Substitutions in a minibinder against a ferredoxin domain protein

The starting design is a 63-residue minibinder that lays two helices against a (2Fe-2S) ferredoxin domain-containing protein from Desulfatibacillum. All structures and binding outcomes here come from computation, not from measurement.

Target sequence: MVFVGLKYCGGCTPRYDRVEFVNRLKEKIAKHVRLVSYDDPRAEHVLVVVGCESACAETEPFKDKTVHLASQEEDLERMAETLIMLDNGNNT

Starting design: PKPTKKELIMYAIYYDNQFVITRMMLRRAQRKGASTTTITTLRRAKQFNADMWEAIVAELRAL

Predicted complex (target, then binder):
């Protein structure tokens, strides 16, 4: 089981339903990955779910974590596959 | 030297992120009416990042 932090970015006028995106993502990755608070010390990775691109210009406080980006609903399958590989990389 | 499984995963993450970034840049450039040269460059960069991700994931699937 791999822990991945979750952070929403650019929530002013999102281009897609990011909560539904995350819910569907959770279903696909449930056997491999648990989404936790972005500042959870167990998470070496953070998923940043971008809504409004212009509002995500800030410097992220993820210096010690690997960042993953999703910015539209069509990213779902690719993101799920990439995150699952984190657990498979830890298993023989 | 051949990359390790962990290195391949990190490469996949890098190109995944670059694909998202170049796709956002392309969309912004299109909205602002950027030059044909700028649009073409961004389309090629986006496609390159997507192709690299797919190649790396194919390698990982074969392990």
């Amino acid at each position: 089981m791999v822990f991945v932090g979750l952070k929403y970015c650019g929530g002013c006028t999102p281009r897609y339903d990011r909560v539904e995106f995350v819910n569907r993502l959770k279903e696909k990755i449930a056997k491999h990955v648990r989404l936790v608070s972005y500042d959870d010390p167990r998470a070496e990775h953070v998923l940043v779910v971008v809504g409004c691109e212009s509002a995500c210009a800030e410097t992220e406080p993820f210096k010690d974590k690997t960042v993953h980006l999703a910015s539209q609903e069509e990213d779902l399958e690719r993101m799920a596959e990439t995150l699952i590989m984190l657990d498979n990389g830890n298993n023989t | 030297p051949k990359p390790t499984k962990k290195e391949l995963i990190m490469y996949a993450i890098y190109y995944d992120n670059q694909f998202v970034i170049t796709r956002m840049m392309l969309r912004r450039a299109q909205r602002k009416g950027a030059s044909t040269t700028t649009i073409t460059t961004l389309r090629r960069a986006k496609q390159f990042n997507a192709d690299m991700w797919e190649a790396i994931v194919a390698e990982l699937r074969a392990l």

Target residues are always labelled as such; all others belong to the binder. On helix 1, I13 rests against target T66 and H68, N17 hydrogen-bonds to the backbone of target V67 and L69, and V20 and I21 cover target L69. D16 forms a salt bridge with target R78, R23 with target D75, and R27 with target E53. From helix 2, W53, V57, L60 and R61 meet the target helix bearing R78, E81, T82 and M85. Each mutant is made from, and compared with, the current lead, which is initially this design.

Q: Is Q30E with I39V something I'd regret ordering, binding-wise?

A: Not really; predicted binding is about the same. Neither position 30 on helix 1 nor position 39 on helix 2 keeps hold of the target, before or after, which probably explains why a new charge and a smaller side chain matter so little. I9 picks up a contact with target M85, but the starting design remains the current lead.

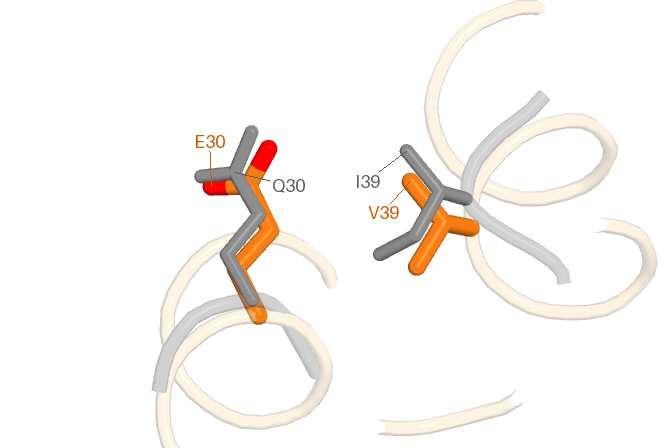
Q30E and I39V, with no target residue near enough to draw; close-ups show old side chains in gray, new ones in orange and target residues in blue. In every panel, a dashed line is a polar contact in that particular model; a bond that most other predictions lack is treated as absent in the text.

Q: Is it true that I13W with R23L would leave binding unaffected?

A: No, predicted binding drops sharply. In the current lead, I13 lies on a target strand, while R23 hydrogen-bonds to target S71 and Q72 and pairs with target D75. The mutant cannot be placed reliably on the target, so its contacts are unknown. Tryptophan may be too bulky, and leucine cannot make arginine's polar bonds, but their effects cannot be separated. Neither is kept.

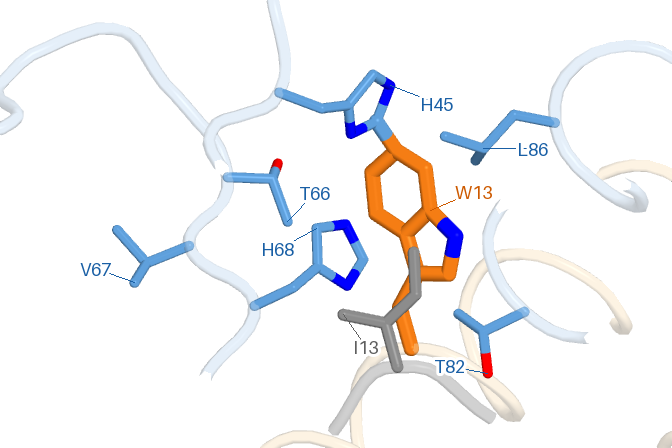
I13W, with target residues including H45, T66, V67 and H68.

Q: Is the mutant with R23K and V57L predicted to bind more strongly?

A: No, it appears to bind more weakly, and it is set aside. K23 keeps the salt bridge to target D75 but loses the hydrogen bonds to target S71 and Q72. L57 touches target M85 as valine does, and W53 adds a contact with target E81. The lost bonds are the likelier cause: lysine has arginine's charge without its broad array of hydrogen-bond donors.

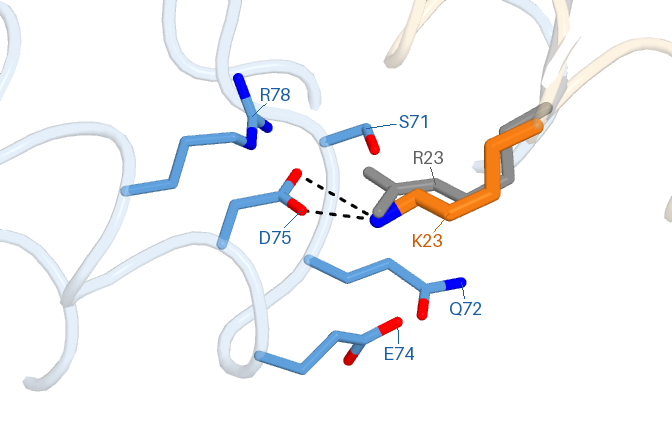
R23K beside target S71, Q72, E74, D75 and R78.

Q: In terms of binding, is D16Y with R23L an improvement or a regression over the current lead?

A: A predicted regression, so neither is kept. Y16 leans on target R78 and M79, giving up aspartate's salt bridge to target R78 and hydrogen bond to target T82. L23 only grazes target S71 and E74. Elsewhere, E54 gains a salt bridge to target R78, while R27 loses its own to target E53. Losing the polar bonds of R23 plausibly contributes, though much shifts at once.

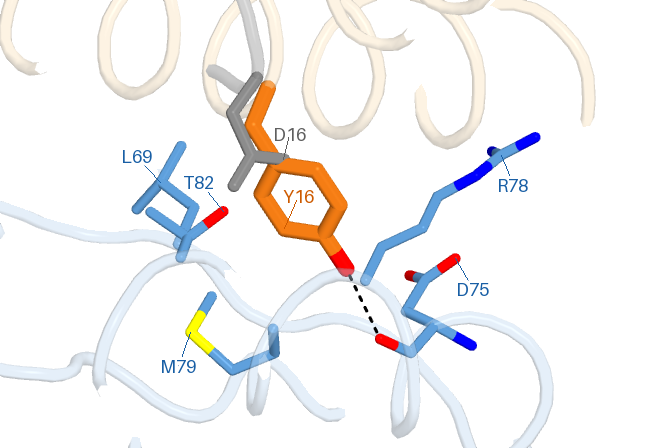
D16Y among target L69, D75, R78, M79 and T82.

Q: Would Q18R with F19Y be a step backward for this binder?

A: No, the prediction is more like standing still. Position 18 on helix 1 has no lasting target contact with either side chain. Y19 lies against target R78 as phenylalanine does, suggesting that the added hydroxyl offers little. R23 loses its hydrogen bond to target Q72 at no evident cost. The current lead stays.

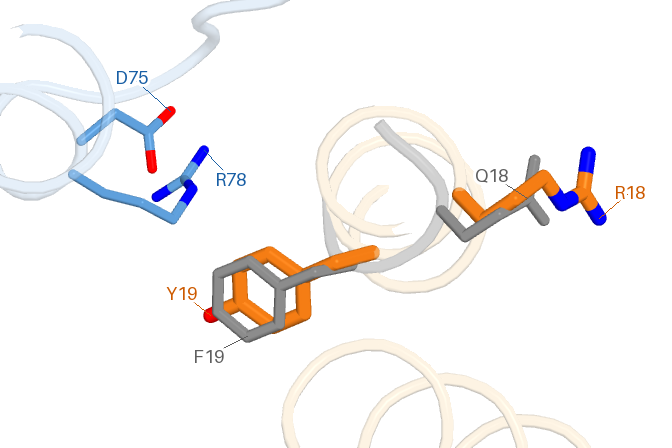
F19Y and Q18R, with target D75 and R78.

Q: What is the impact of R23Y on binding strength?

A: Predicted binding strength decreases greatly, and the mutant is dropped. No dependable bound arrangement emerges, so tyrosine's contacts cannot be read. This single substitution does isolate position 23. A neutral, rigid ring is presumably a poor replacement for a flexible, positive side chain that reaches both the target loop at S71 and Q72 and the acidic target D75.

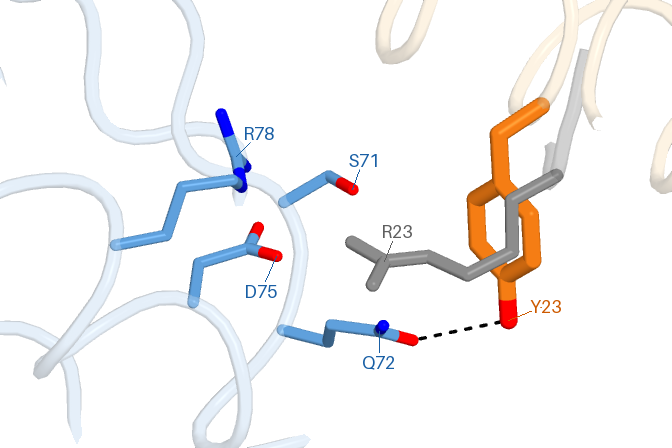
R23Y beside target S71, Q72, D75 and R78.

Q: Would I regret ordering R23L with R28D?

A: Probably; predicted binding gets far worse, and neither is kept. R28, on helix 1, only brushes target S54 in the current lead, and the mutant's placement is too uncertain to describe. Leucine again removes the polar group at position 23. An aspartate near target E53 might add repulsion, but that is conjecture.

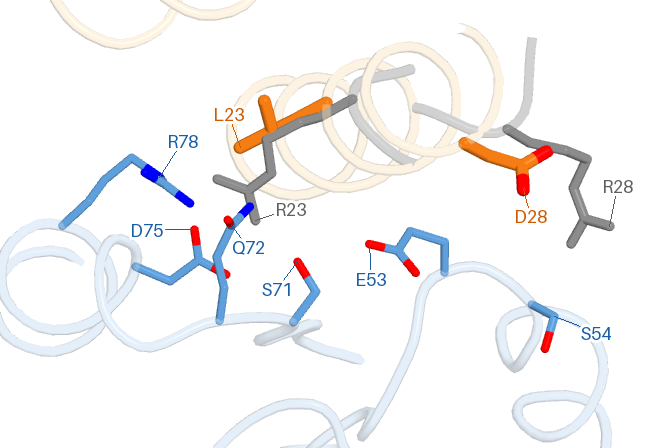
R23L and R28D, with target E53, S54, S71, Q72, D75 and R78.

Q: Is it true that A12M would leave binding unaffected?

A: No, binding is predicted to rise. Alanine at this helix 1 position makes no sustained contact, whereas methionine reaches target T82 and M85. Its long, flexible, nonpolar side chain probably fills spare room against the target helix. The gain comes even though V57 loses touch with target M85, and K5 with target G89. The A12M mutant becomes the current lead.

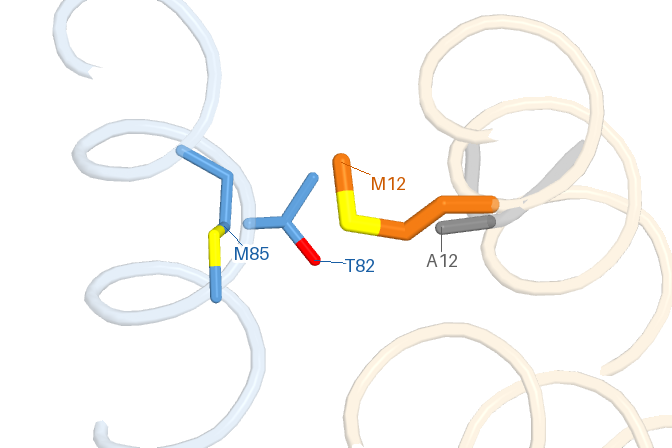
A12M with target T82 and M85.

Q: Is the I39V mutant predicted to bind more strongly?

A: No, it appears comparable. Neither isoleucine nor valine engages the target from this part of helix 2, so trimming one carbon presumably leaves the interface undisturbed. The current lead keeps I39.

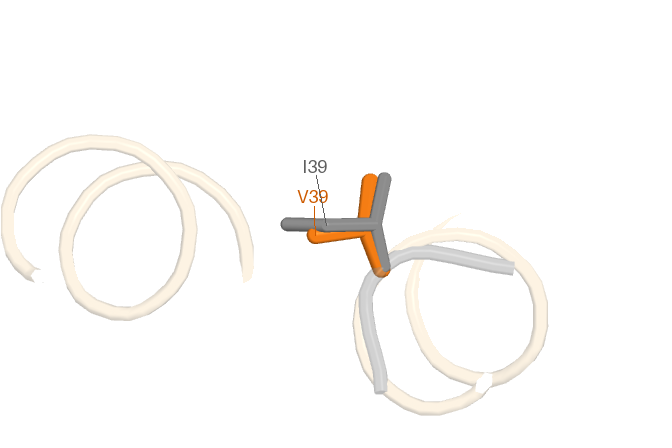
I39V, with no target residue near enough to draw.

Q: For binding, is E59K an improvement or a regression?

A: Neither; it is predicted to perform on par. The substitution reverses a charge on helix 2, but neither side chain has a stable partner on the target. K5 regains its contact with target G89, and R31 comes near the similarly charged target R15. E59K is not carried forward.

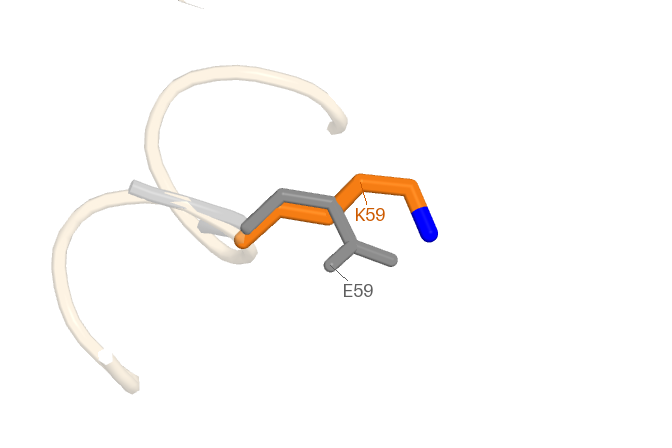
E59K, with no target residue within drawing range.

Q: Would D16S with E54D be a step backward?

A: No, it is a predicted step forward. S16 hydrogen-bonds to target R78, replacing aspartate's packing and salt bridge there and its hydrogen bond to target T82. Position 54 on helix 2 holds no persistent contact either way, and K5 regains target G89. These contacts do not readily explain the gain. A small neutral side chain may be easier to bury than aspartate, but neither substitution is tested alone. Both join A12M in the current lead.

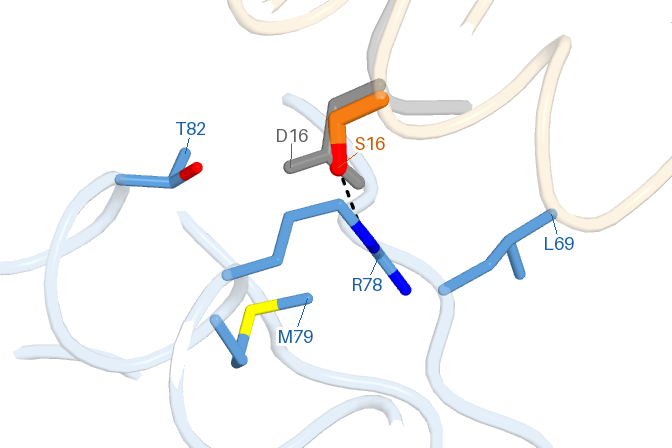
D16S among target L69, R78, M79 and T82.

Q: How does I13V with R23A affect binding strength?

A: Computed binding strength decreases, so the current lead stands. V13 preserves the contacts with target T66 and H68. A23, however, loses the bonds to target S71, Q72 and D75 and scarcely reaches target E74. That loss is the likelier cause, and new contacts, including F19 with target E74 and V20 with target A70, apparently do not compensate.

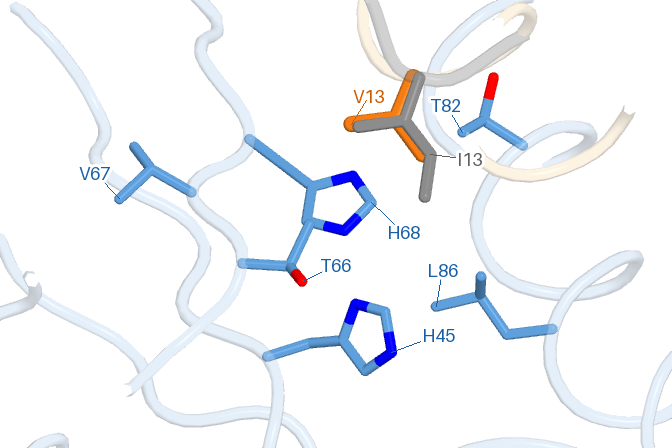
I13V, with target residues including T66, V67 and H68.

Q: Is R23K with W53A something I'd regret ordering?

A: Probably; binding is expected to get much worse, and both are discarded. K23 forms salt bridges with target E74 and D75 but lacks the hydrogen bonds to target S71 and Q72. On helix 2, W53 lies against target R78 and E81 and hydrogen-bonds to target T82, whereas alanine hardly meets target R78. S16 and F19 also lose their hold on that target arginine. The drop exceeds that of R23K with V57L, which suggests that the tryptophan matters, although the two mutants come from different leads.

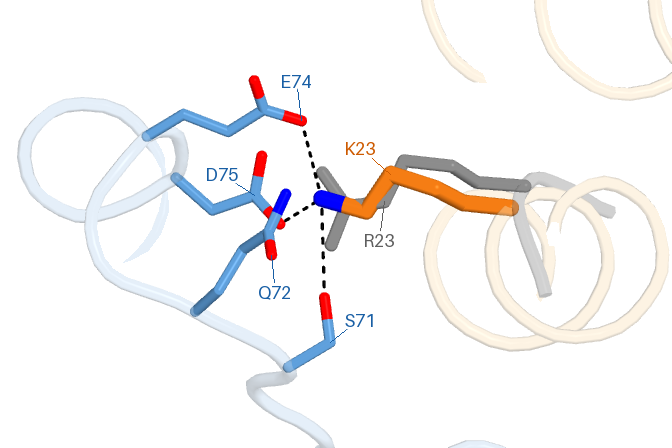
R23K beside target S71, Q72, E74 and D75.

Q: Is it true that M24K with V57A would leave binding unaffected?

A: Yes, essentially unaffected in the prediction. K24 stays against target E53, as methionine does, and adds a hydrogen bond to its backbone. A57 largely withdraws from target E81, which M12 now touches. Either both changes are minor or they offset each other. Neither is adopted.

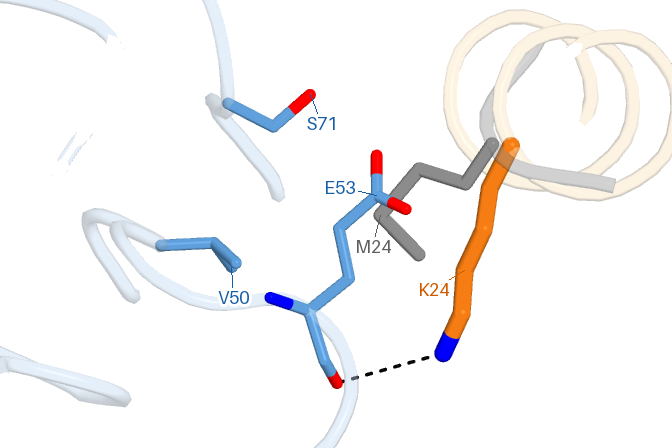
M24K with target V50, E53 and S71.

Q: Is the M24H mutant predicted to bind more strongly?

A: No, it looks comparable, and the current lead keeps M24. Histidine takes over the contact with target E53, while R27 loses its salt bridge to that residue. Methionine, lysine and histidine all reach the same partner, so position 24 seems to tolerate varied chemistry.

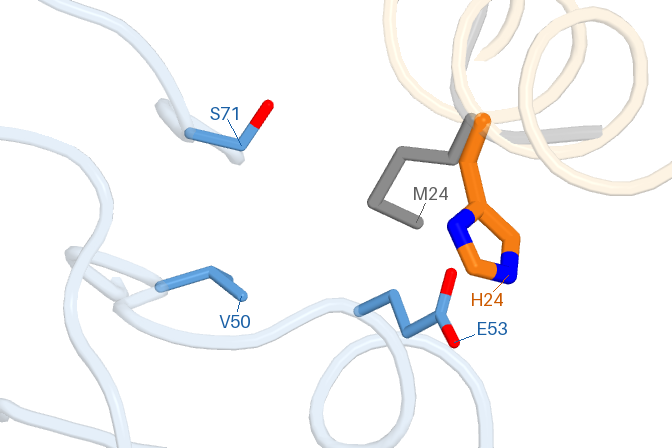
M24H with target V50, E53 and S71.

Q: In terms of binding, is R31N an improvement or a regression?

A: Neither; modelled binding is on par, and R31 stays. Arginine forms a salt bridge from helix 1 to target E53 in the current lead, and the shorter, neutral asparagine makes no regular contact. The bridge seems dispensable, perhaps because R27 also pairs with target E53.

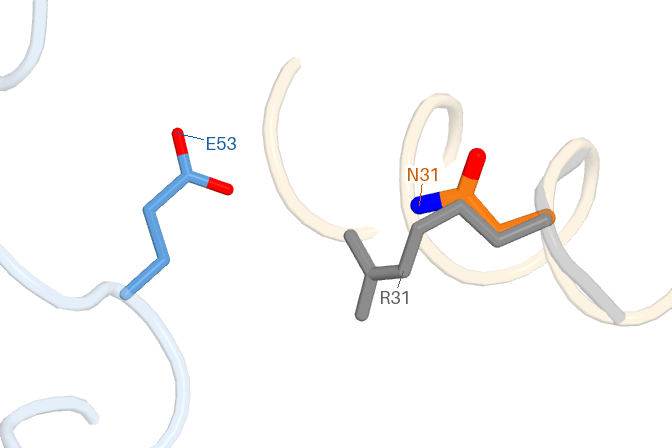
R31N with target E53.

Q: Would M12N with R23S be a step backward?

A: Yes, predicted binding worsens greatly, and neither is kept. N12 only skims target T82 and M85, where methionine fits closely. S23 retains just a faint contact with target Q72, without arginine's hydrogen bonds or salt bridge. Earlier single substitutions show that both positions matter, so both losses probably contribute.

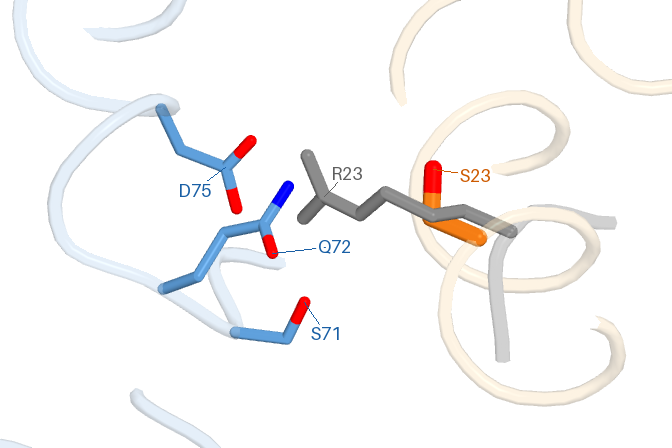
R23S beside target S71, Q72 and D75.

The best design overall carries A12M, D16S and E54D. It is predicted to bind far better than the starting design, and its interface is modelled with confidence.

Final design: PKPTKKELIMYMIYYSNQFVITRMMLRRAQRKGASTTTITTLRRAKQFNADMWDAIVAELRAL

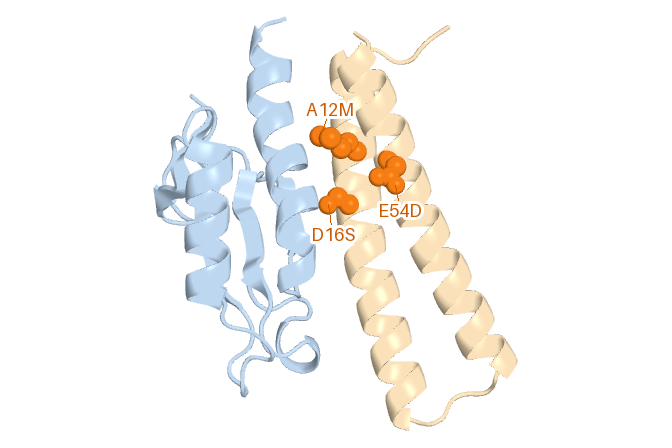
The whole final complex, with the target in pale blue, the binder in pale orange and the side chains of A12M, D16S and E54D as orange spheres.

The predictions favor arginine at binder position 23, where it can hydrogen-bond to target S71 and Q72 while pairing with target D75. Every mutant that replaces it fares worse, even with lysine, although only tyrosine is tested alone. Against the target helix, they favor a long nonpolar side chain such as methionine at position 12 and, less certainly, tryptophan at 53. Serine at 16 and aspartate at 54 are favored as a pair.

Along the target strand, the best design keeps nonpolar I13, V20 and I21 and the backbone hydrogen bonds made by N17, though none is tested individually. Positions 24 and 31, near target E53, appear tolerant, and the substitutions tried away from the interface, at 18, 30, 39 and 59, bring no predicted gain. The predictions argue against giving up R23, putting a short polar residue at position 12, or stripping the large ring from position 53.